# Refining a minibinder against an actinomycete amidohydrolase-related protein

The target was an amidohydrolase-related domain-containing protein from Actinomycetes, and the starting design was a helical minibinder of 63 residues.

Target sequence: MTAGSIQGRHAGSGDVLTITYDTERILAINRSRDPANDVPILSAGLIDAQVNGFRGHDVNAADGTSGTIQEITAELAKVGVTTWVPTIITASENSILAALGRIEQARKADVVVANAIPSVHIEGPFISDQDGPRGVHDADQIRPIDSVEVSRWQSVGARIGVVTVSPHAADAVDQIAKLCSLGITVAIGHTHATPEQIIAAVDAGATLSTHLGNGIESYIRRHPNPIWTQLADDRLTCGLIADGHHLPGDTLEVMLRAKGPDKAFLVSDATALAGHPPGLYETAVGGVVDLNAEGRLSYVGTDFLAGAAASLADGLRNVLQVTTAGLPQALRLVTENPARIIPGARPGLGRLRVGAPSDFVLLTENGEVLKVVQSGKNVSRA

Starting design: NEYKEEVIEMLEDILEMAKNDDDPDEEAIEELEEIIDYLKNNDLSDEEIEDILDDFYDKYYDD

Structure prediction before any mutation:
Amino acid sequence: MTAGSIQGRHAGSGDVLTITYDTERILAINRSRDPANDVPILSAGLIDAQVNGFRGHDVNAADGTSGTIQEITAELAKVGVTTWVPTIITASENSILAALGRIEQARKADVVVANAIPSVHIEGPFISDQDGPRGVHDADQIRPIDSVEVSRWQSVGARIGVVTVSPHAADAVDQIAKLCSLGITVAIGHTHATPEQIIAAVDAGATLSTHLGNGIESYIRRHPNPIWTQLADDRLTCGLIADGHHLPGDTLEVMLRAKGPDKAFLVSDATALAGHPPGLYETAVGGVVDLNAEGRLSYVGTDFLAGAAASLADGLRNVLQVTTAGLPQALRLVTENPARIIPGARPGLGRLRVGAPSDFVLLTENGEVLKVVQSGKNVSRA
Amino acid sequence: NEYKEEVIEMLEDILEMAKNDDDPDEEAIEELEEIIDYLKNNDLSDEEIEDILDDFYDKYYDD
């Protein structure tokens, strides 16, 4: 049964599309080759593979509930993000299991939430404990890669899609291979690992770079270095934070050129502070951060970034402003490309195809979100 | 392969819609049936499945 219809211009072909859909899938696409119609850009809903929180809600909050996950899903949809990967950061095993439980409960309670959350990203605890690479993560909870622990996490029900690790320890190759045998996508991040250790991790099955260029040492040798190594290896698809604070525009441009059209995607890496006014805030892990008027989030008394306060849609607009990417290329970074690497993604996610999920955004040519449809339902923008 | 199973389910839904269309495309229906059968009877990587889907969509749904 048809739930609705939406019309817009495809950014790549320039065709005007009229799409009919139900609450699950695209039912039909009618194309007009008449370019005179002045309609907004129509895209699949935006896909954010790394979200810690948004607009006052934190995936990792100890007092969180399944309602917390529902609220983040709803708030992200208002800015065009119809699919997201809840990201749990370094914590005790009991805290990780509790966060997974809240996500599973939210998914079971609401089909829209289940559609929006294909899997979970566990960023840590198997990362570097060094200042710089560690970032905001709780040093007391950092521990060696433990595939046996991960197998216990899988018993909760929520699908573990991605685990981010630092491959700096001698047993990293063996543990990464074991994680891959569990059906886990292994990402490299928050690391002081050498280029040689990174290559060995990729040989063992790692396929992603978590926010490349961030969560690393403040100083690295010119050559070889871990950024060049990850850019050069086509087996790695890299996530990039494009909020204007985590990567300078020229760095972002070069990284996009190096990875080509298919091996990069944007993430927000958003925190619960996204959408808050400028000011000083205490974090869930303890510590004071400064959110300035430009949206930069940093530890008080340092120049270290403490997370992101921008949405994925802000990142899309920034890419269009500070790089040579056109709108078709930029949209792939937030639709097709993340959909390809997210375990649990439904067939056709991130694409406009018959049978694909009924998630849509209408945009201006500058990437401003005008209208959102999620699971075949209009999203009220506030 | 969980992804393959989800693709088969999607294609079976598309097949049902195609058969119930007022003006059925018999070639598309026949090829959908062949693709579904092929997927059910072969071990395929996710990438191989995507290539099959891309070829089908290019022929019958995308210009």

Every structure and outcome here was computed, and none was measured in an assay.

The binder's first helix lay across the target's surface. Its Tyr3, Glu6, Val7 and Met10 gathered around target Pro347, Ile14 rested on target Val354 and Gly355, and Met17 met target Leu27. Binder Tyr57, in the third helix, and Tyr61, in the tail, also engaged target Val354. Salt bridges joined binder Glu2 to target Arg159, Asp13 to target Arg25, Asp54 to target Arg351 and Arg353, and Asp62 to target Arg31.

Each trial made replacements in the incumbent, the best design up to that point.

## Trial 1

Asp63Leu changed the binder's last residue, which had only grazed target Arg31. For this replacement, the model expected binding to rise, and it was kept.

Leu63 settled against target Leu17, Ile29 and Leu352, while binder Asp62 lost its salt bridge. Covering this hydrophobic patch, a job poorly suited to aspartate, probably outweighed that loss.

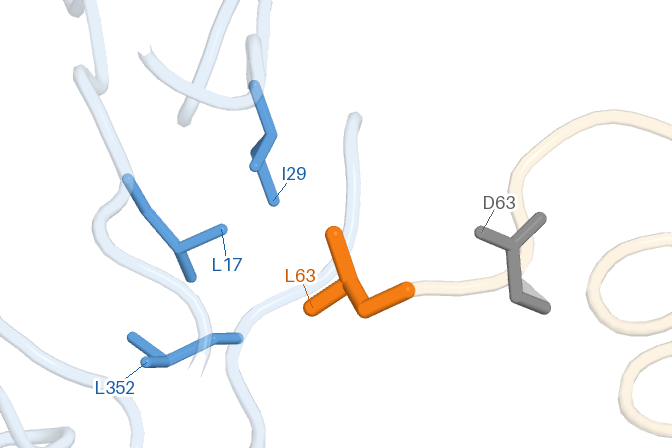
Asp63Leu near target Leu17, Ile29 and Leu352, with the old binder laid onto the new pose (old side chain gray, new one orange, target residues blue). The close-ups each come from a single predicted structure, whose polar contacts are dashed; the description keeps to bonds found in a majority of the models.

## Trial 2

Glu6Ala and Asp13Ala removed two acids from the first helix, one touching target Pro347 and the other paired with target Arg25. Upon these replacements, the complex was predicted to form more readily, and both were carried forward.

Each alanine lay against its predecessor's partner, although binder Met10 lost contact with target Arg25, and Leu63 with target Leu17. Alanine favors helices and is cheaper to bury than an acid, and Asp13 had started near the like charge of target Glu24. Either replacement could have supplied the gain.

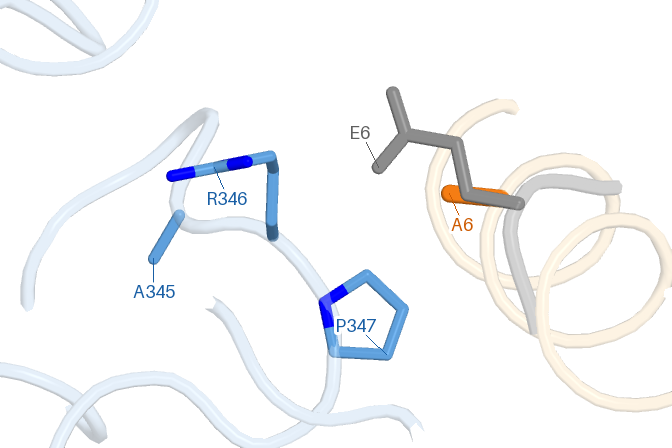
Glu6Ala beside target Ala345, Arg346 and Pro347.

## Trial 3

Glu27Asp shortened a second-helix residue that had no lasting contact with the target. Introduced into the incumbent, it produced no net change in predicted binding and was set aside.

Asp27 also stayed clear of the interface, which probably explained the indifference. Binder Leu63 regained target Leu17 without evident benefit.

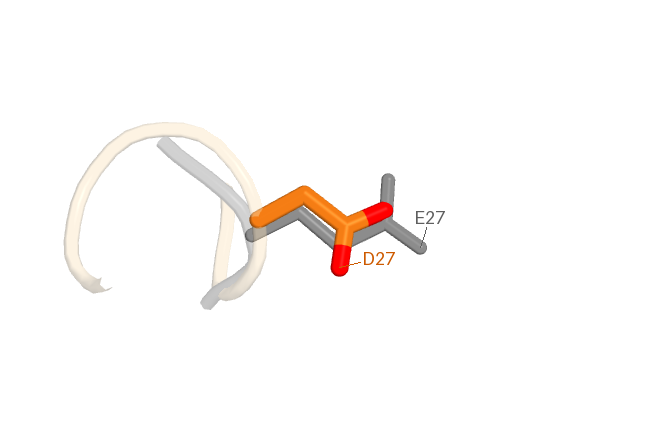
Glu27Asp, with no target residue near enough to draw.

## Trial 4

Ala6Phe and Leu63Tyr put aromatic rings where the binder had touched target Pro347 and target Ile29 and Arg31, respectively. The predicted outcome was a strongly destabilized complex, so the incumbent stayed.

The variant could not be placed reliably. Crowding at either site was plausible, but there were no dependable contacts to show it.

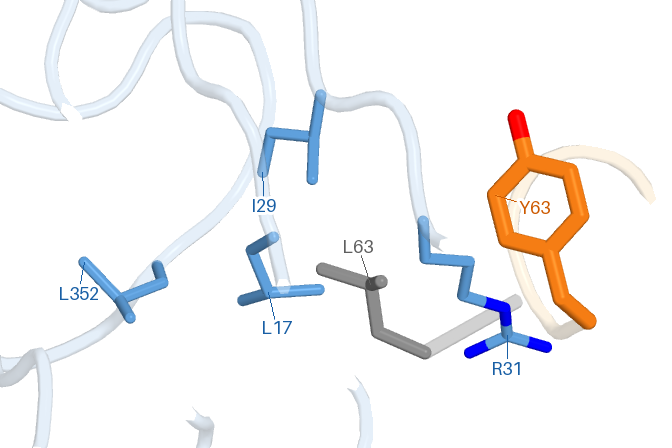
Leu63Tyr near target Leu17, Ile29, Arg31 and Leu352, with the variant laid onto the earlier design's pose.

## Trial 5

Val7Ile enlarged a first-helix residue on target Pro347, and Leu53Ala trimmed a third-helix residue that brushed target Arg353. For this pair, the model expected binding to fall sharply, and neither was kept.

Ile7 still met target Pro347, but binder Tyr3 no longer did, and Ala53 had no stable partner. Binder Leu63 recovered target Leu17. Isoleucine may have displaced Tyr3, or Leu53 may have been supporting the binder's own fold.

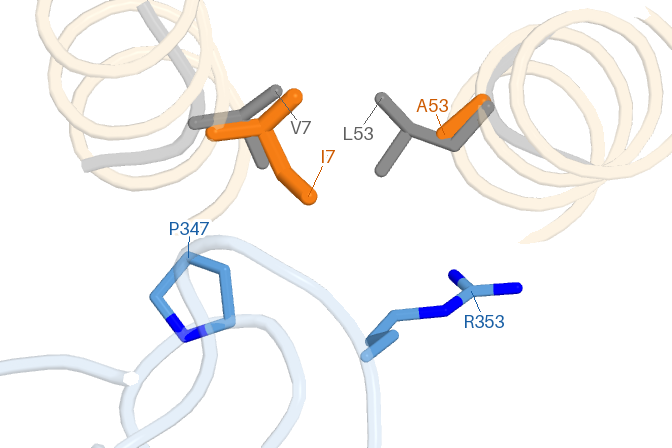
Val7Ile and Leu53Ala with target Pro347 and Arg353.

## Trial 6

Tyr3Phe and Ala6Ile altered two first-helix residues resting on target Pro347. Upon these replacements, the modelled complex formed far less readily, and both were dropped.

No trustworthy arrangement emerged. A branched side chain may have fitted poorly at binder position 6, though the missing tyrosine hydroxyl could also have mattered.

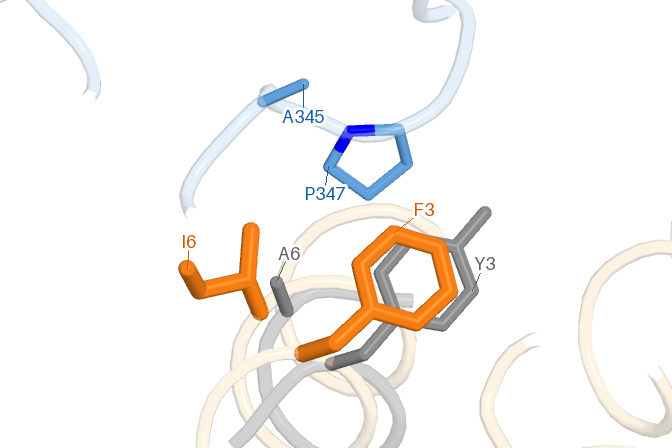
Tyr3Phe and Ala6Ile beside target Ala345 and Pro347.

## Trial 7

Met17Leu changed the first helix's contact with target Leu27, and Asp62Pro changed a tail residue whose backbone hydrogen-bonded to target Arg31. Introduced into the incumbent, they produced a gain in predicted binding and were adopted.

Both interactions persisted, so the contacts did not explain the gain. Leucine is less flexible than methionine and proline restrains the backbone, so either might have lowered the cost of ordering the binder.

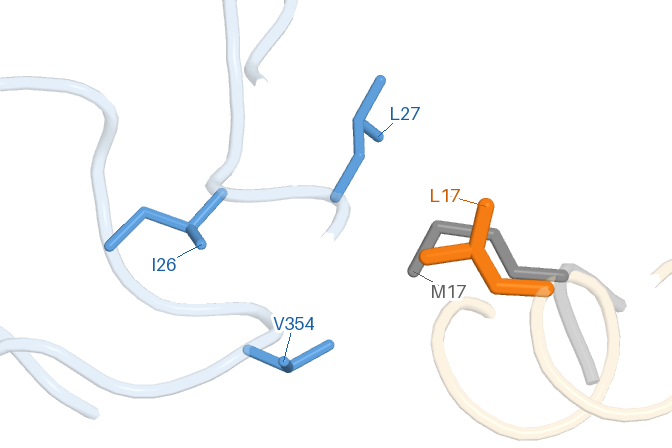
Met17Leu beside target Ile26, Leu27 and Val354.

## Trial 8

Val7Ala shrank one of the first-helix side chains on target Pro347. The computed outcome was a complex of about the same stability, and the incumbent retained valine.

Ala7 made only glancing contact with the proline, suggesting that its neighbors provided enough packing there.

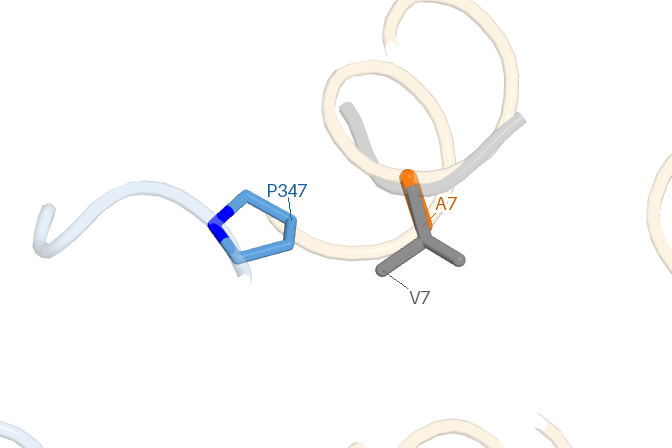
Val7Ala beside target Pro347.

## Trial 9

Leu17Ile reshaped the binder residue on target Leu27. Tyr57Arg replaced a third-helix tyrosine that lay against target Arg353 and hydrogen-bonded to the backbone of target Val354. For these replacements, the model expected binding to drop steeply, and they were discarded.

The binder's placement became uncertain. Arginine may have been repelled by target Arg353 while sacrificing the tyrosine's interactions, but the isoleucine could have contributed too.

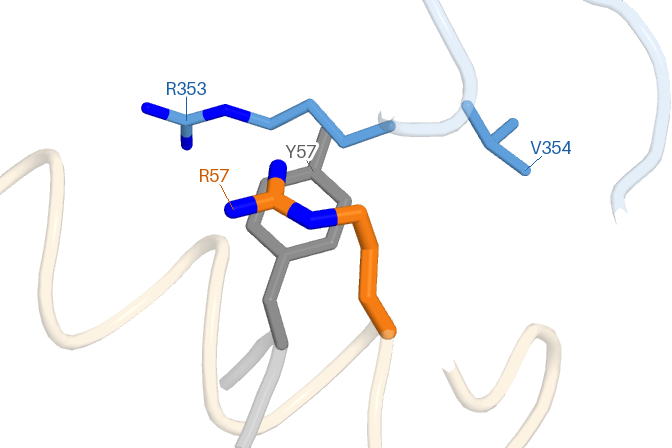
Tyr57Arg with target Arg353 and Val354.

## Trial 10

Ile14Val shortened a first-helix side chain lying on target Val354 and Gly355. Upon this replacement, the complex was predicted to form more readily, and the variant became the incumbent.

Val14 touched only target Val354. The contacts offered no direct explanation, though a smaller side chain may have let the helix sit more comfortably against this loop.

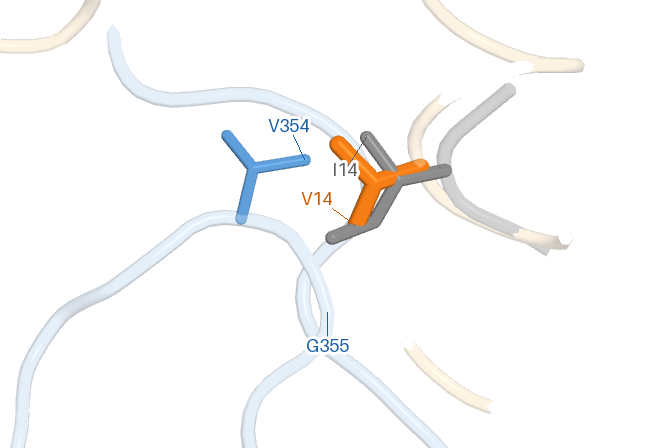
Ile14Val beside target Val354 and Gly355.

## Trial 11

Glu50Asn removed a third-helix charge at the fringe of target Arg351 and Arg353. Introduced into the incumbent, it made no appreciable difference to predicted binding and was not retained.

Asn50 formed no persistent contact. The glutamate had probably added little, since binder Asp54 already paired with both arginines.

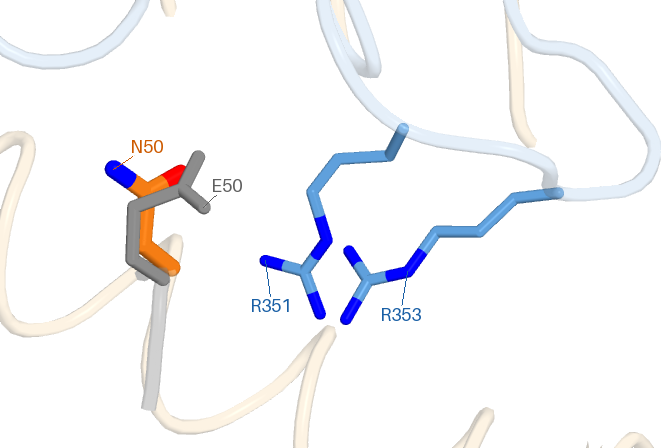
Glu50Asn near target Arg351 and Arg353.

## Trial 12

Glu50Asp shortened the same peripheral acid. Leu63Ile altered the binder's terminal residue, which by then touched target His10, Ile29 and Leu352 and made a backbone hydrogen bond to target Arg31. The predicted outcome was essentially unchanged stability, so the incumbent stood.

Asp50 had no regular partner. Ile63 met target His10, Leu17 and Leu352, giving up target Ile29 and the hydrogen bond. The patch apparently accepted either aliphatic shape.

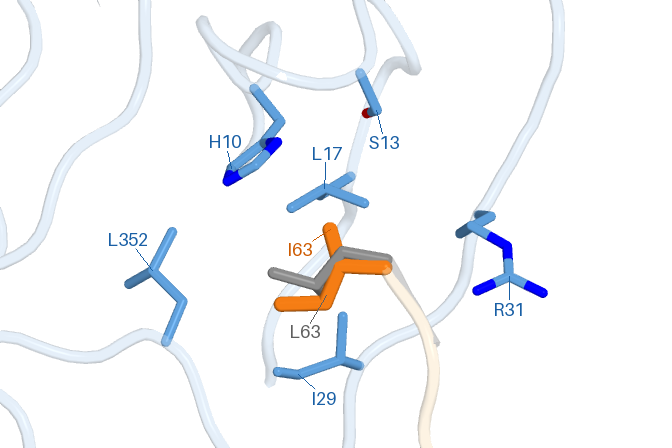
Leu63Ile among target His10, Ser13, Leu17, Ile29, Arg31 and Leu352.

## Trial 13

Ala6Trp and Met10Arg changed two first-helix residues on target Pro347, the methionine also covering target Gly355. For this pair, the model expected much weaker binding, and both were rejected.

No reliable binding geometry was found. Tryptophan may have been too bulky, or arginine may have been unwelcome on a nonpolar surface near target Arg25.

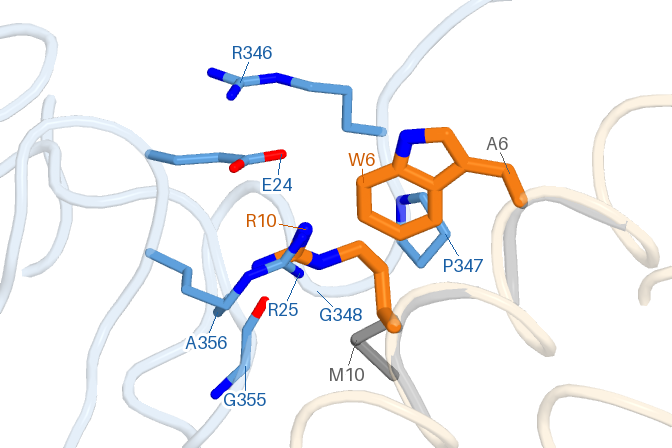
Met10Arg and Ala6Trp near target Arg25, Arg346, Pro347 and Gly355, with the variant laid onto the earlier design's pose.

## Trial 14

Ala13Tyr enlarged the binder residue against target Arg25, and Leu53Pro replaced the one skimming target Arg353. Upon these replacements, the modelled complex formed much less readily, and the incumbent remained.

Tyr13 hydrogen-bonded to target Asp22 and lay against target Arg25 and Leu27, while Pro53 made no consistent contact. Proline probably disrupted the third helix, although the tyrosine's separate effect was unknown.

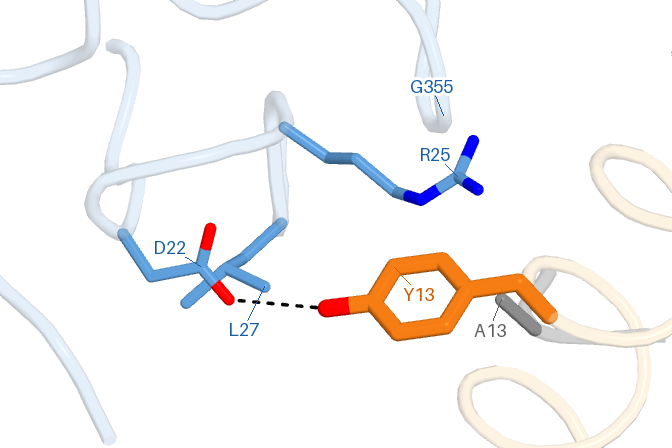
Ala13Tyr with target Asp22, Arg25, Leu27 and Gly355.

## Trial 15

Leu53Lys changed the binder leucine near target Arg353, and Leu63Phe changed the one on target His10, Ile29 and Leu352. The predicted outcome was a greatly destabilized complex, and neither was kept.

Lys53 brought a positive charge close to target Arg353. Phe63 added target Leu17 to its contacts but lost the backbone hydrogen bond to target Arg31. Repulsion, a weakened binder fold or an awkwardly seated ring could each have contributed.

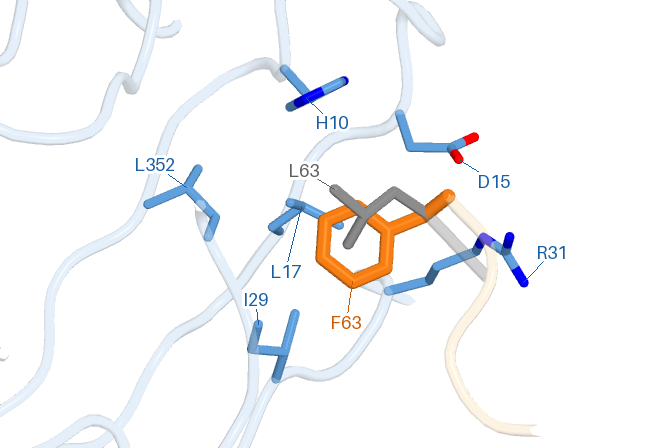
Leu63Phe among target His10, Asp15, Leu17, Ile29, Arg31 and Leu352.

## The final design

The best design carried Glu6Ala, Asp13Ala, Ile14Val, Met17Leu, Asp62Pro and Asp63Leu. Its predicted binding was far better than the starting design's, and its interface was modelled with confidence.

Final sequence: NEYKEAVIEMLEAVLELAKNDDDPDEEAIEELEEIIDYLKNNDLSDEEIEDILDDFYDKYYPL

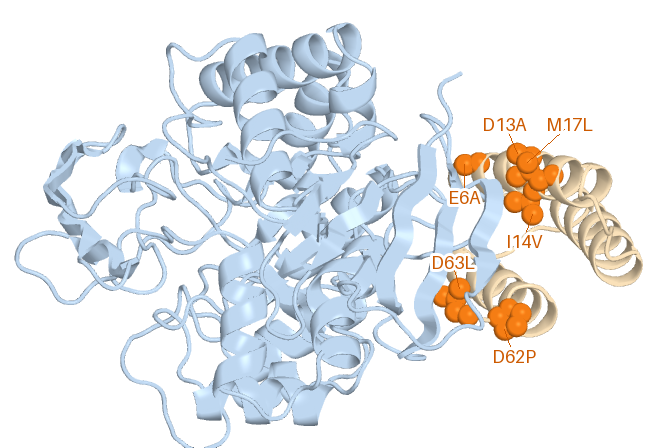
The whole final complex, with the target pale blue, the binder pale orange and side chains that differ from the start as orange spheres.

## What this target wanted from a binder

The predictions favored leucine, or apparently isoleucine, at binder position 63, on the hydrophobic patch around target Leu352. Along the first helix they favored compact nonpolar side chains: alanine at 6 and 13, valine at 14 and leucine at 17. Of these four, only valine was tested alone, and leucine arrived together with the tail's Pro62.

The favored interface also preserved binder Tyr3 and Met10 on target Pro347, with valine or alanine at position 7, and binder Tyr57 and Tyr61 at target Val354. Acids remained at binder positions 2 and 54, opposite target arginines.

The predictions disfavored variants with bulky hydrophobic residues at binder position 6, aromatic rings at 63, arginine at 10 or 57, or a replacement of Leu53. Each warning came from paired replacements, so the recurring ones, at positions 6, 53 and 63, carried the most weight.